Scientist: A phenylalanine on one of the target's helices stands out at this site, with a tryptophan close by. The target is a STAS domain-containing protein from a Planctomycetaceae bacterium: MADKDLVTTEVVDGVTILSFSANQVSLTESVMPLVSSAFLAAADADPPKVVLDMGNVAFFSSSFIEVMFRLWNRINKCENSGFAISGLNAYCKEILEVTNLTTVWNVYSTRDEAVAALRDA

The starting design is a 91-residue helical minibinder: DSSEEEEVIKEAKEVVERLRKKVDNGEEVTEEDVDEALRYFMKIVPLLLKKFAELKKSDDGDEDSEELIKEIQEIDKEIKNLILIAIQLIN

In silico complex, binder last:
Amino acid sequence: MADKDLVTTEVVDGVTILSFSANQVSLTESVMPLVSSAFLAAADADPPKVVLDMGNVAFFSSSFIEVMFRLWNRINKCENSGFAISGLNAYCKEILEVTNLTTVWNVYSTRDEAVAALRDA
Amino acid sequence: DSSEEEEVIKEAKEVVERLRKKVDNGEEVTEEDVDEALRYFMKIVPLLLKKFAELKKSDDGDEDSEELIKEIQEIDKEIKNLILIAIQLIN
Repeated sequence: MADKDLVTTEVVDGVTILSFSANQVSLTESVMPLVSSAFLAAADADPPKVVLDMGNVAFFSSSFIEVMFRLWNRINKCENSGFAISGLNAYCKEILEVTNLTTVWNVYSTRDEAVAALRDA
Repeated sequence: DSSEEEEVIKEAKEVVERLRKKVDNGEEVTEEDVDEALRYFMKIVPLLLKKFAELKKSDDGDEDSEELIKEIQEIDKEIKNLILIAIQLIN
């Protein structure tokens, strides 16, 4: 276990919520192994319904985009699965728009909205 | 390097064209086809983010830069769509 849990995992109503424990996190190459490991574990839920709460994230690199895309691709193979993102700041949201990922993933203002969407689906 | 960026764009277009042709013609799509497409997707995304960051830094509407970004975005959109189709065809 790392000295500090960067990725926080909790389950609410069958929905796995991934979030970040530090304020203003930068998701870059140095933390990708830890982030990828936590995301892989979340994909093992049955069914895998995952909310990625980006509320504490200041920015992210293309490596993080790859991690998200691979998680989603794995989850999307399962019945009753779901993936949603919440809490993006304006810069991070613009990055997803520029890379055409807002047409692939549902984005919500709050984690509660994202959880409700996946719970009710 | 500008010449390396142009090569990545050219190669990504070739990959997109090859995969699109296989999909349209009903040819067998393999895991290696998907792996190749994923490799180029992972080259295009950082390039797009780099060009977008450069545009934001200039704080204006450089028409040549905007046209290049749109070209890269079209490749990005199409390669993602083809990957999703190809994964469905394999499964």

How do they meet?

Colleague: Every structure and outcome here is computed, and none rests on a binding measurement. That phenylalanine is the target's Phe69. The binder's second helix lies against it and against Ser62, Ile65, Glu66, Ile95, Val98 and Thr99. Its third helix reaches Trp72 and the target loop bearing Asn100, Leu101 and Val104.

Scientist: The binder's Val34, in the second helix, has no steady target contact. What does V34I do?

Colleague: Predicted affinity holds level. Ile34 also stays clear of the target, and although binder Glu31 gains a salt bridge with target Lys77, the starting design remains the current lead.

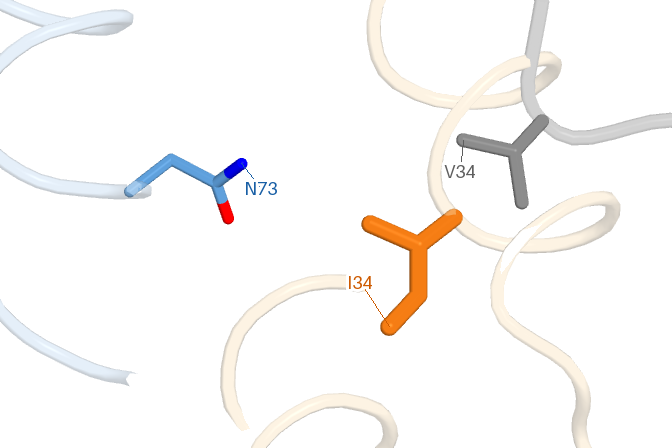
V34I near target Asn73, with the old side chain gray, the new one orange and target residues blue. These views use one predicted model apiece and draw its polar contacts as dashes; only those that persist from model to model count as bonds in the text.

Scientist: And I90M? Ile90 ends the binder's third helix, without a lasting contact.

Colleague: The mutant performs about the same in silico and is not kept. Its placement on the target is uncertain, so I can't say what the methionine touches.

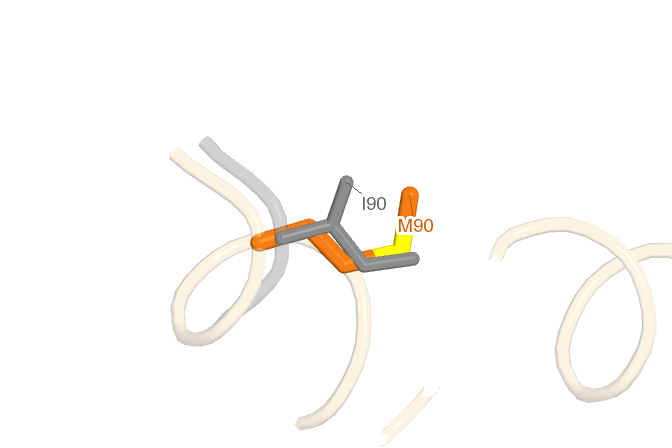
I90M overlaid on the earlier pose, with no target residue close enough to draw.

Scientist: Binder Leu48 rests on target Val98 and Thr99, and Leu49 on Ser62, Ile95 and Thr99. What about L48F with L49I?

Colleague: The pair is predicted to weaken binding, and no reliable pose emerges. A bulkier ring or a branch nearer the backbone may fit this patch poorly, but either mutation could be responsible.

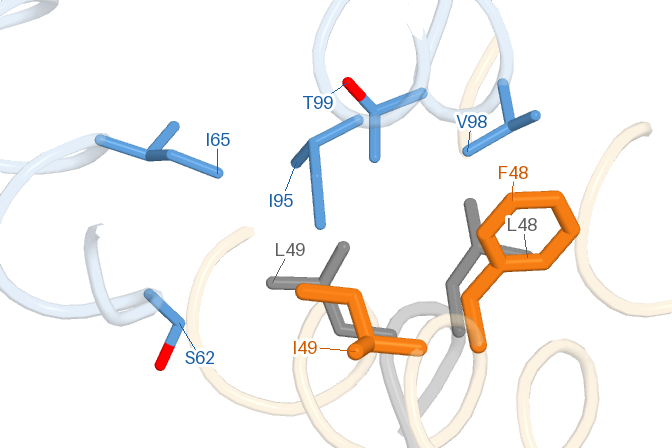
L48F and L49I with target Ser62, Ile65, Ile95, Val98 and Thr99.

Scientist: What if that same Leu49 changes alone, as L49F?

Colleague: Predicted affinity hardly moves, so leucine stays. The ring keeps target Ser62 and Ile95, leaves Thr99 and reaches Phe60, Ser61 and Ile65. There seems to be room for it, but no net benefit.

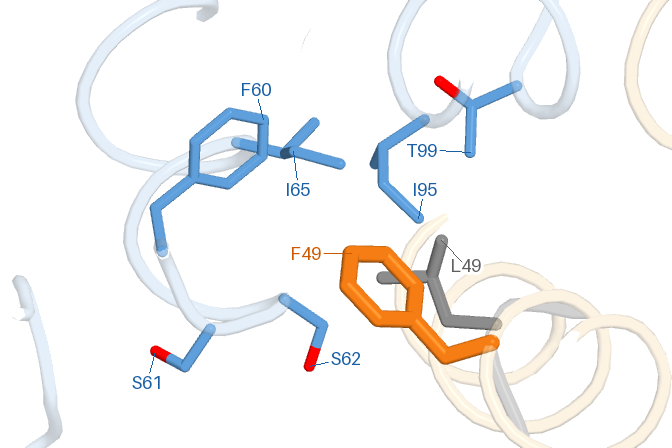
L49F among target Phe60, Ser61, Ser62, Ile65, Ile95 and Thr99.

Scientist: Take I79Q with I90M. Neither isoleucine, both in the binder's third helix, steadily touches the target.

Colleague: This mutant outperforms the start in silico and becomes the current lead. Gln79 hydrogen-bonds to target Asn100, and Met90 lies against Trp72. The pose shifts, drawing binder Pro46 and Leu48 off the target. Since I90M alone was neutral, the glutamine probably matters, by itself or with the methionine: its amide suits a polar loop.

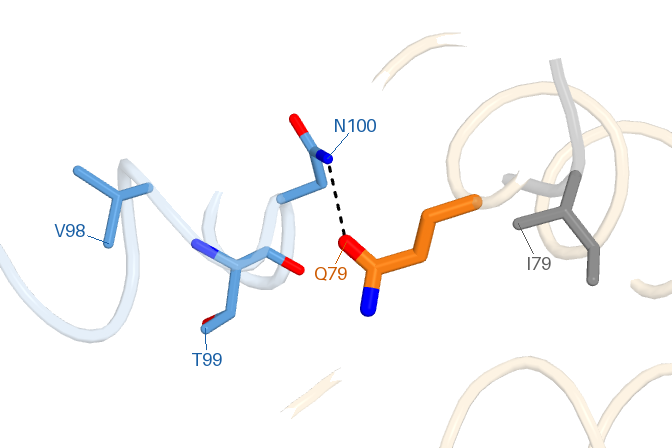
I79Q by target Val98, Thr99 and Asn100, with the old binder overlaid on the new pose.

Scientist: Suppose Q79R replaces that partner of Asn100, while I87L alters a binder residue with no steady contact.

Colleague: Predicted affinity falls sharply, and the binder has no dependable placement. Arginine may be too long to stand in for the amide, though I87L could also contribute.

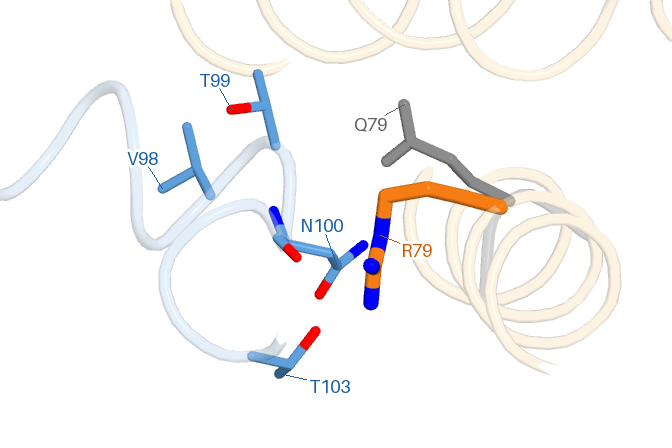
Q79R overlaid on the earlier pose, near target Val98, Thr99, Asn100 and Thr103.

Scientist: Binder Met42, in the second helix, now covers target Ile65, Glu66 and Phe69. How does M42R fare?

Colleague: It underperforms in silico, with the pose left uncertain. Arginine could in principle pair with Glu66, but in this design losing methionine's nonpolar packing may cost more.

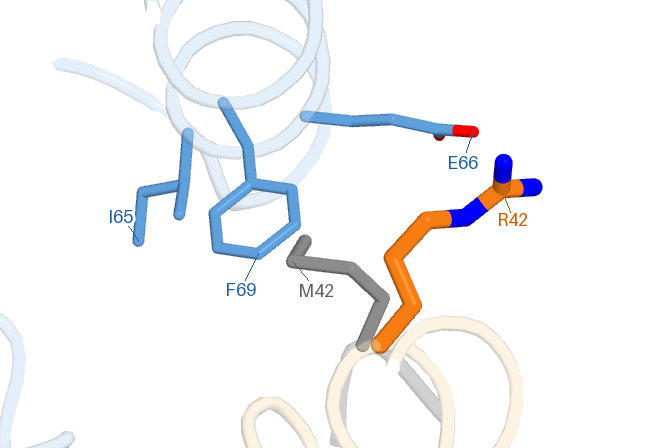
M42R overlaid on the earlier pose, beside target Ile65, Glu66 and Phe69.

Scientist: Consider M42A, D76E and K80F. Besides that methionine, they replace binder Asp76, which hydrogen-bonds to target Asn100, and Lys80, which leans on it.

Colleague: They are predicted to weaken binding greatly, and no trustworthy pose remains. Alanine removes packing, glutamate lengthens a hydrogen-bonding side chain, and phenylalanine puts a ring by a polar loop. Any of these might be to blame.

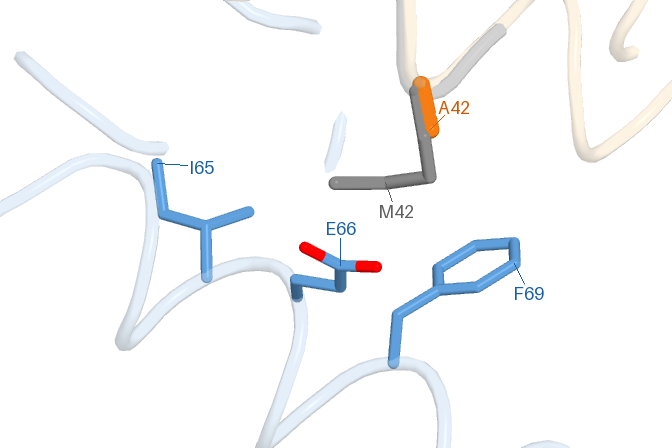
M42A overlaid on the earlier pose, facing target Ile65, Glu66 and Phe69.

Scientist: Ala86, in the binder's third helix, makes no steady contact. What happens with A86L?

Colleague: Predicted affinity rises, making this the current lead. Leu86 reaches target Phe69, plausibly covering ring surface that alanine is too short to touch. Binder Asp35 also gains a salt bridge with target Arg70, while Met42 trades Phe69 for Ser62 and Gln79 loses its bond to Asn100.

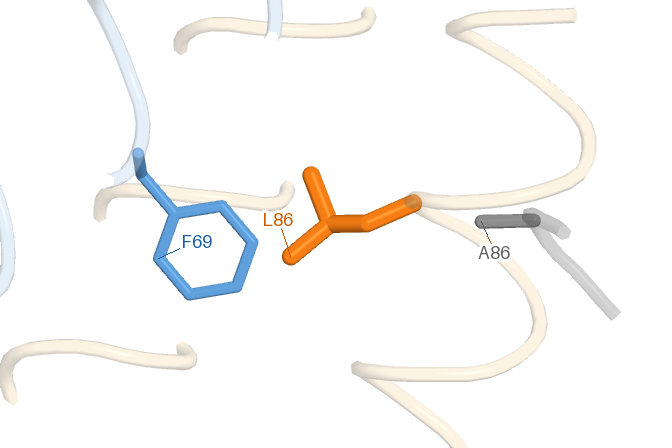
A86L beside target Phe69.

Scientist: Binder Leu38, in the second helix, sits against target Glu66, Phe69 and Arg70. What does L38F bring?

Colleague: The mutant underperforms in silico. Phe38 keeps Glu66 and Phe69 but loses Arg70, and the salt bridges from binder Glu31 to Lys77 and Asp35 to Arg70 disappear. With these neighbors, the ring seems to unsettle that end of the helix.

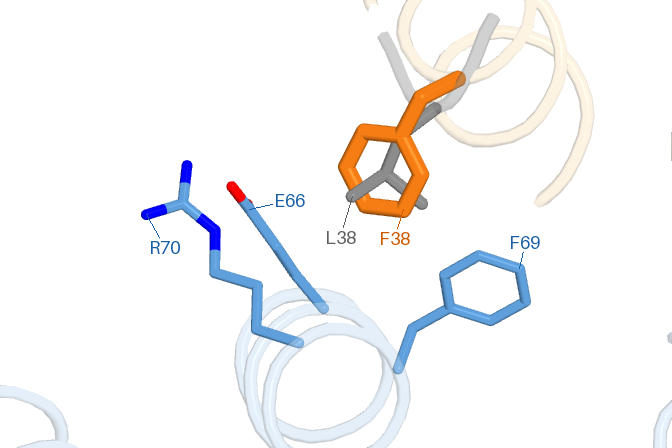
L38F with target Glu66, Phe69 and Arg70.

Scientist: How about M42H with K80H? In the current lead, Met42 touches target Ser62, Ile65 and Glu66, and Lys80 touches Asn100.

Colleague: Predicted affinity falls. His42 hydrogen-bonds to Ser62 and Glu66, and His80 still meets Asn100. However, position 42 leaves Ile65, binder Leu38 loses Phe69 and Arg70, and the Lys77 salt bridge goes. The new bonds apparently don't repay those losses.

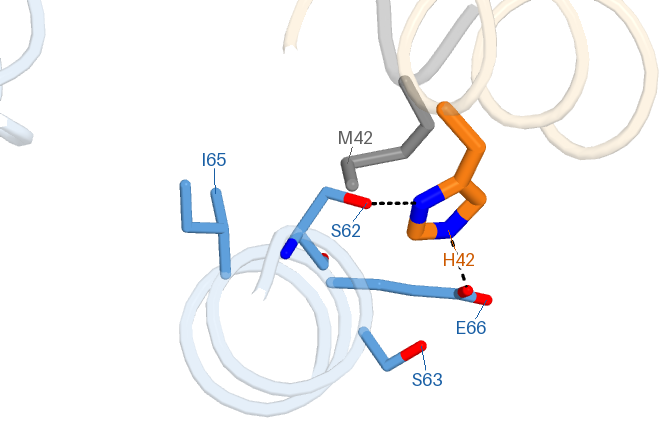
M42H with target Ser62, Ser63, Ile65 and Glu66.

Scientist: E31I with M42I changes that methionine and the binder glutamate paired with target Lys77. What follows?

Colleague: This combination is predicted to weaken binding. Ile31 finds no steady partner, and Ile42 keeps Ile65 and Glu66 but not Ser62. The lost charge pair or the shorter reach could explain it.

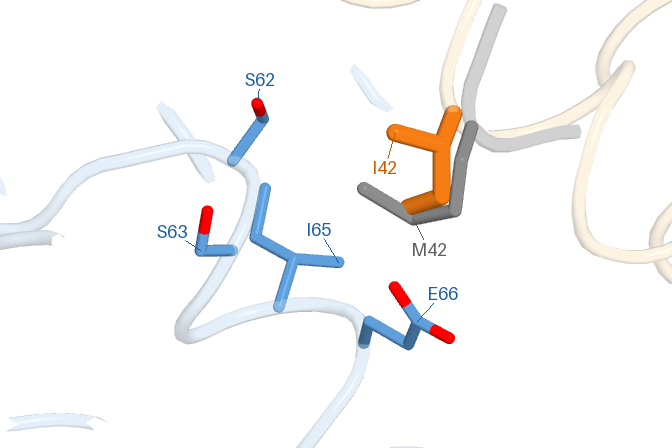
M42I with target Ser62, Ser63, Ile65 and Glu66.

Scientist: And E31L with D76I, replacing the binder's salt bridge partner for Lys77 and its hydrogen bond partner for Asn100?

Colleague: That mutant underperforms badly in silico and has no convincing pose. Nonpolar side chains can form neither interaction. Both mutants that alter Asp76 fare very poorly, which suggests it matters, although neither isolates it.

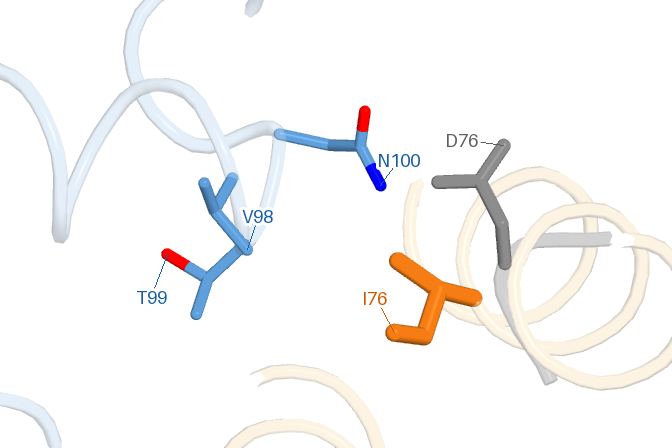
D76I overlaid on the earlier pose, near target Val98, Thr99 and Asn100.

Scientist: Glu4, in the binder's first helix, has no steady target contact. What about E4Q?

Colleague: Predicted affinity is essentially unchanged, as is reasonable for a residue that stays away from the interface. The current lead stands.

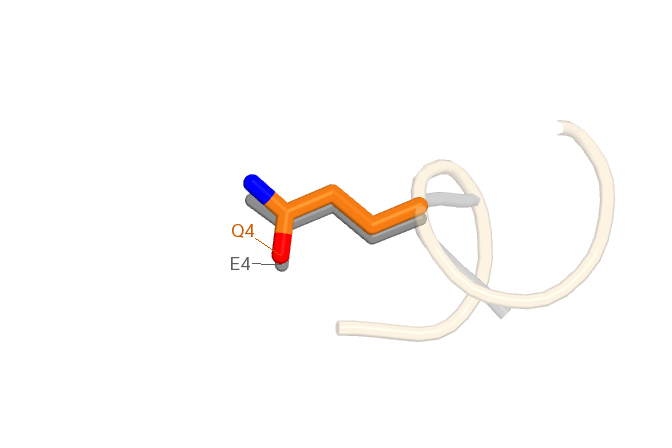
E4Q, with no target residue close enough to draw.

Scientist: Binder Pro46, in the second helix, began on target Ser62 but no longer holds that contact. What does P46D do?

Colleague: It is predicted to strengthen binding and is carried forward. Asp46 hydrogen-bonds to Ser62, which proline's side chain cannot do, and removing a proline may also steady the helix. Binder Gln79 gains a bond to the backbone of target Thr99, while the salt bridge from Glu31 to Lys77 is lost.

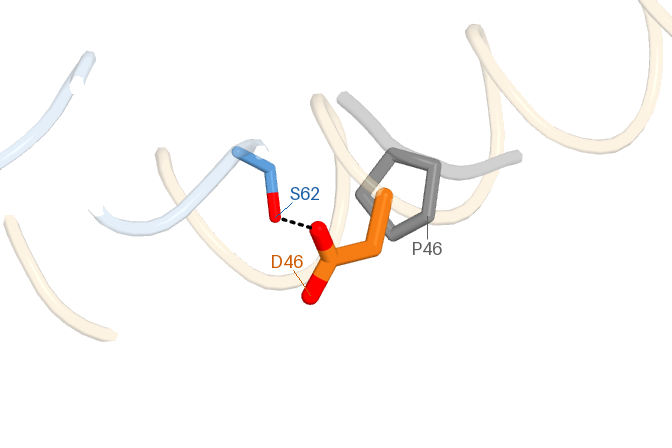
P46D beside target Ser62.

Scientist: Now L38F with M90I. Leu38 touches target Glu66, Phe69 and Arg70, while Met90 spans Phe69, Trp72 and Asn73.

Colleague: Predicted affinity falls. Phe38 loses Glu66, binder Asp35 loses its bridge to Arg70, and Ile90 retains only Asn73. Isoleucine probably lacks the reach for the aromatic rings, but L38F has already done poorly alone, so the cost can't be assigned.

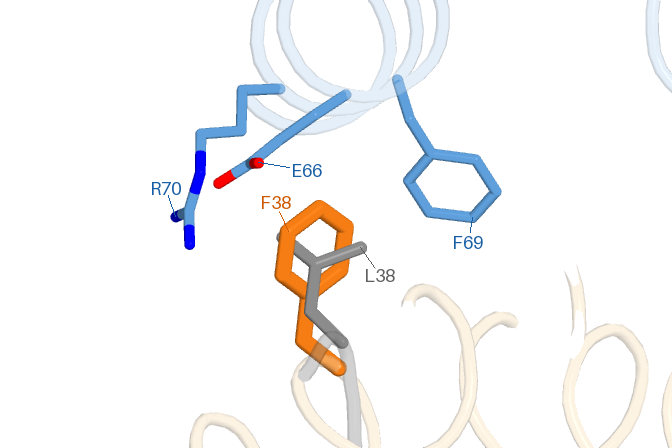
L38F against target Glu66, Phe69 and Arg70.

Scientist: What about V8I, L38F and M42R together? Val8, in the binder's first helix, has no steady contact. Leu38 sits as before, and Met42 touches target Ser62, Ile65 and Glu66.

Colleague: The mutant outperforms the current lead by a wide margin in silico and replaces it. Arg42 forms a salt bridge with Glu66 and lies along Ser62 and Ser63. Phe38 holds Glu66, Phe69 and Arg70 together, while Ile8 stays off the target.

L38F and M42R each lowered predicted affinity alone, in earlier leads, so context evidently matters. Perhaps the ring supplies nonpolar packing that frees position 42 for a charge pair, and Leu86 and Asp46, absent from the earlier arginine mutant, may help. No single mutation can be credited, nor can Ile8 be excluded.

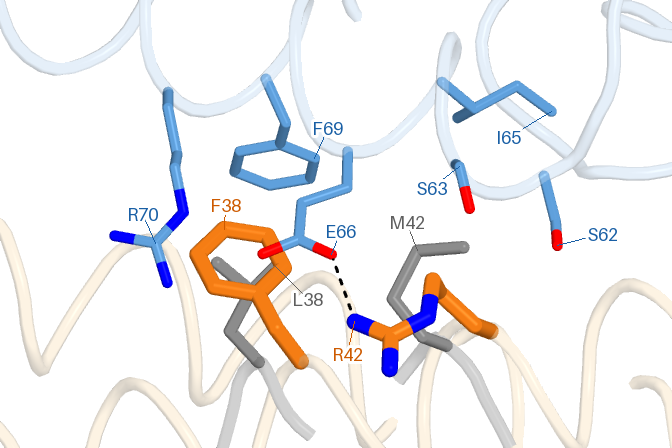
M42R and L38F with target Ser62, Ser63, Ile65, Glu66, Phe69 and Arg70.

Scientist: Take F41Y, R42Y and F52H, all in the binder's second helix. Phe41 lies on target Ile65 and Phe69, Arg42 pairs with Glu66 beside the serines, and Phe52 rests on Val98.

Colleague: Predicted affinity falls steeply. Tyr41 loses Phe69, Tyr42 offers Glu66 a hydrogen bond in place of the salt bridge, and His52 remains on Val98. Giving up the charge pair and making nonpolar contacts more polar are both plausible costs.

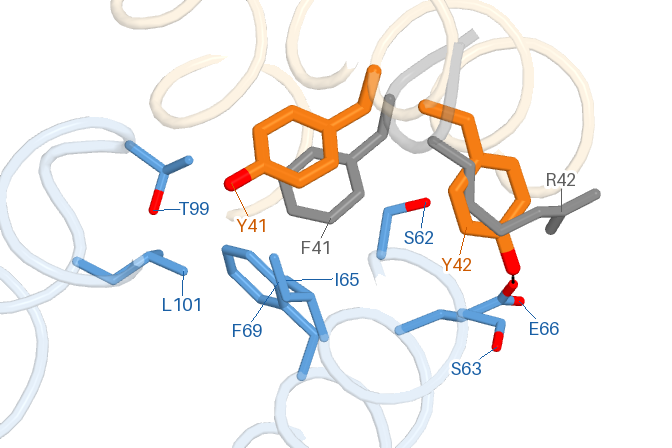
R42Y and F41Y with target Ser62, Ser63, Ile65, Glu66, Phe69, Thr99 and Leu101.

Scientist: Which design comes out best overall?

Colleague: The one carrying V8I, L38F, M42R, P46D, I79Q, A86L and I90M. Its predicted affinity is far above the start's, and its interface is modelled with confidence. Its sequence is: DSSEEEEIIKEAKEVVERLRKKVDNGEEVTEEDVDEAFRYFRKIVDLLLKKFAELKKSDDGDEDSEELIKEIQEIDKEQKNLILILIQLMN

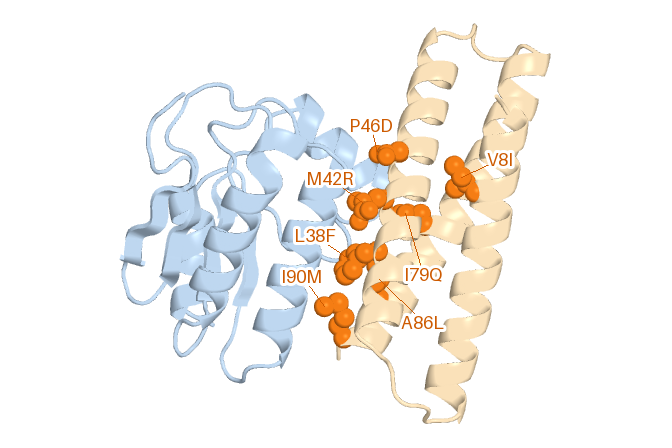
The final complex, target pale blue and binder pale orange, with side chains that differ from the start as orange spheres.

Scientist: So what does this target want from a binder?

Colleague: The predictions favor nonpolar side chains around target Phe69, supplied by binder Phe38, Phe41, Ile83, Leu86 and Ile87, with Ile87 also on Trp72 and Met90 on Asn73. Binder Val45, Leu48, Leu49 and Phe52 cover a second patch at target Ile95, Val98 and Thr99.

Around these patches they favor matched polar partners. Binder Asp46 bonds to target Ser62, Asp76 to Asn100, and Gln79 to the Thr99 backbone. Binder Glu31 and Asp35 pair with target Arg70, Lys56 with Glu94, and Arg42 with Glu66, though arginine there pays off only in the design that also has Phe38 and Ile8.

They argue against stripping the acids from binder positions 31 and 76, putting arginine at 79, or making 41 and 52 more polar, although all that evidence comes from combined mutations. They also caution against choosing side chains for positions 38 and 42 separately, since each appears to depend on its neighbors.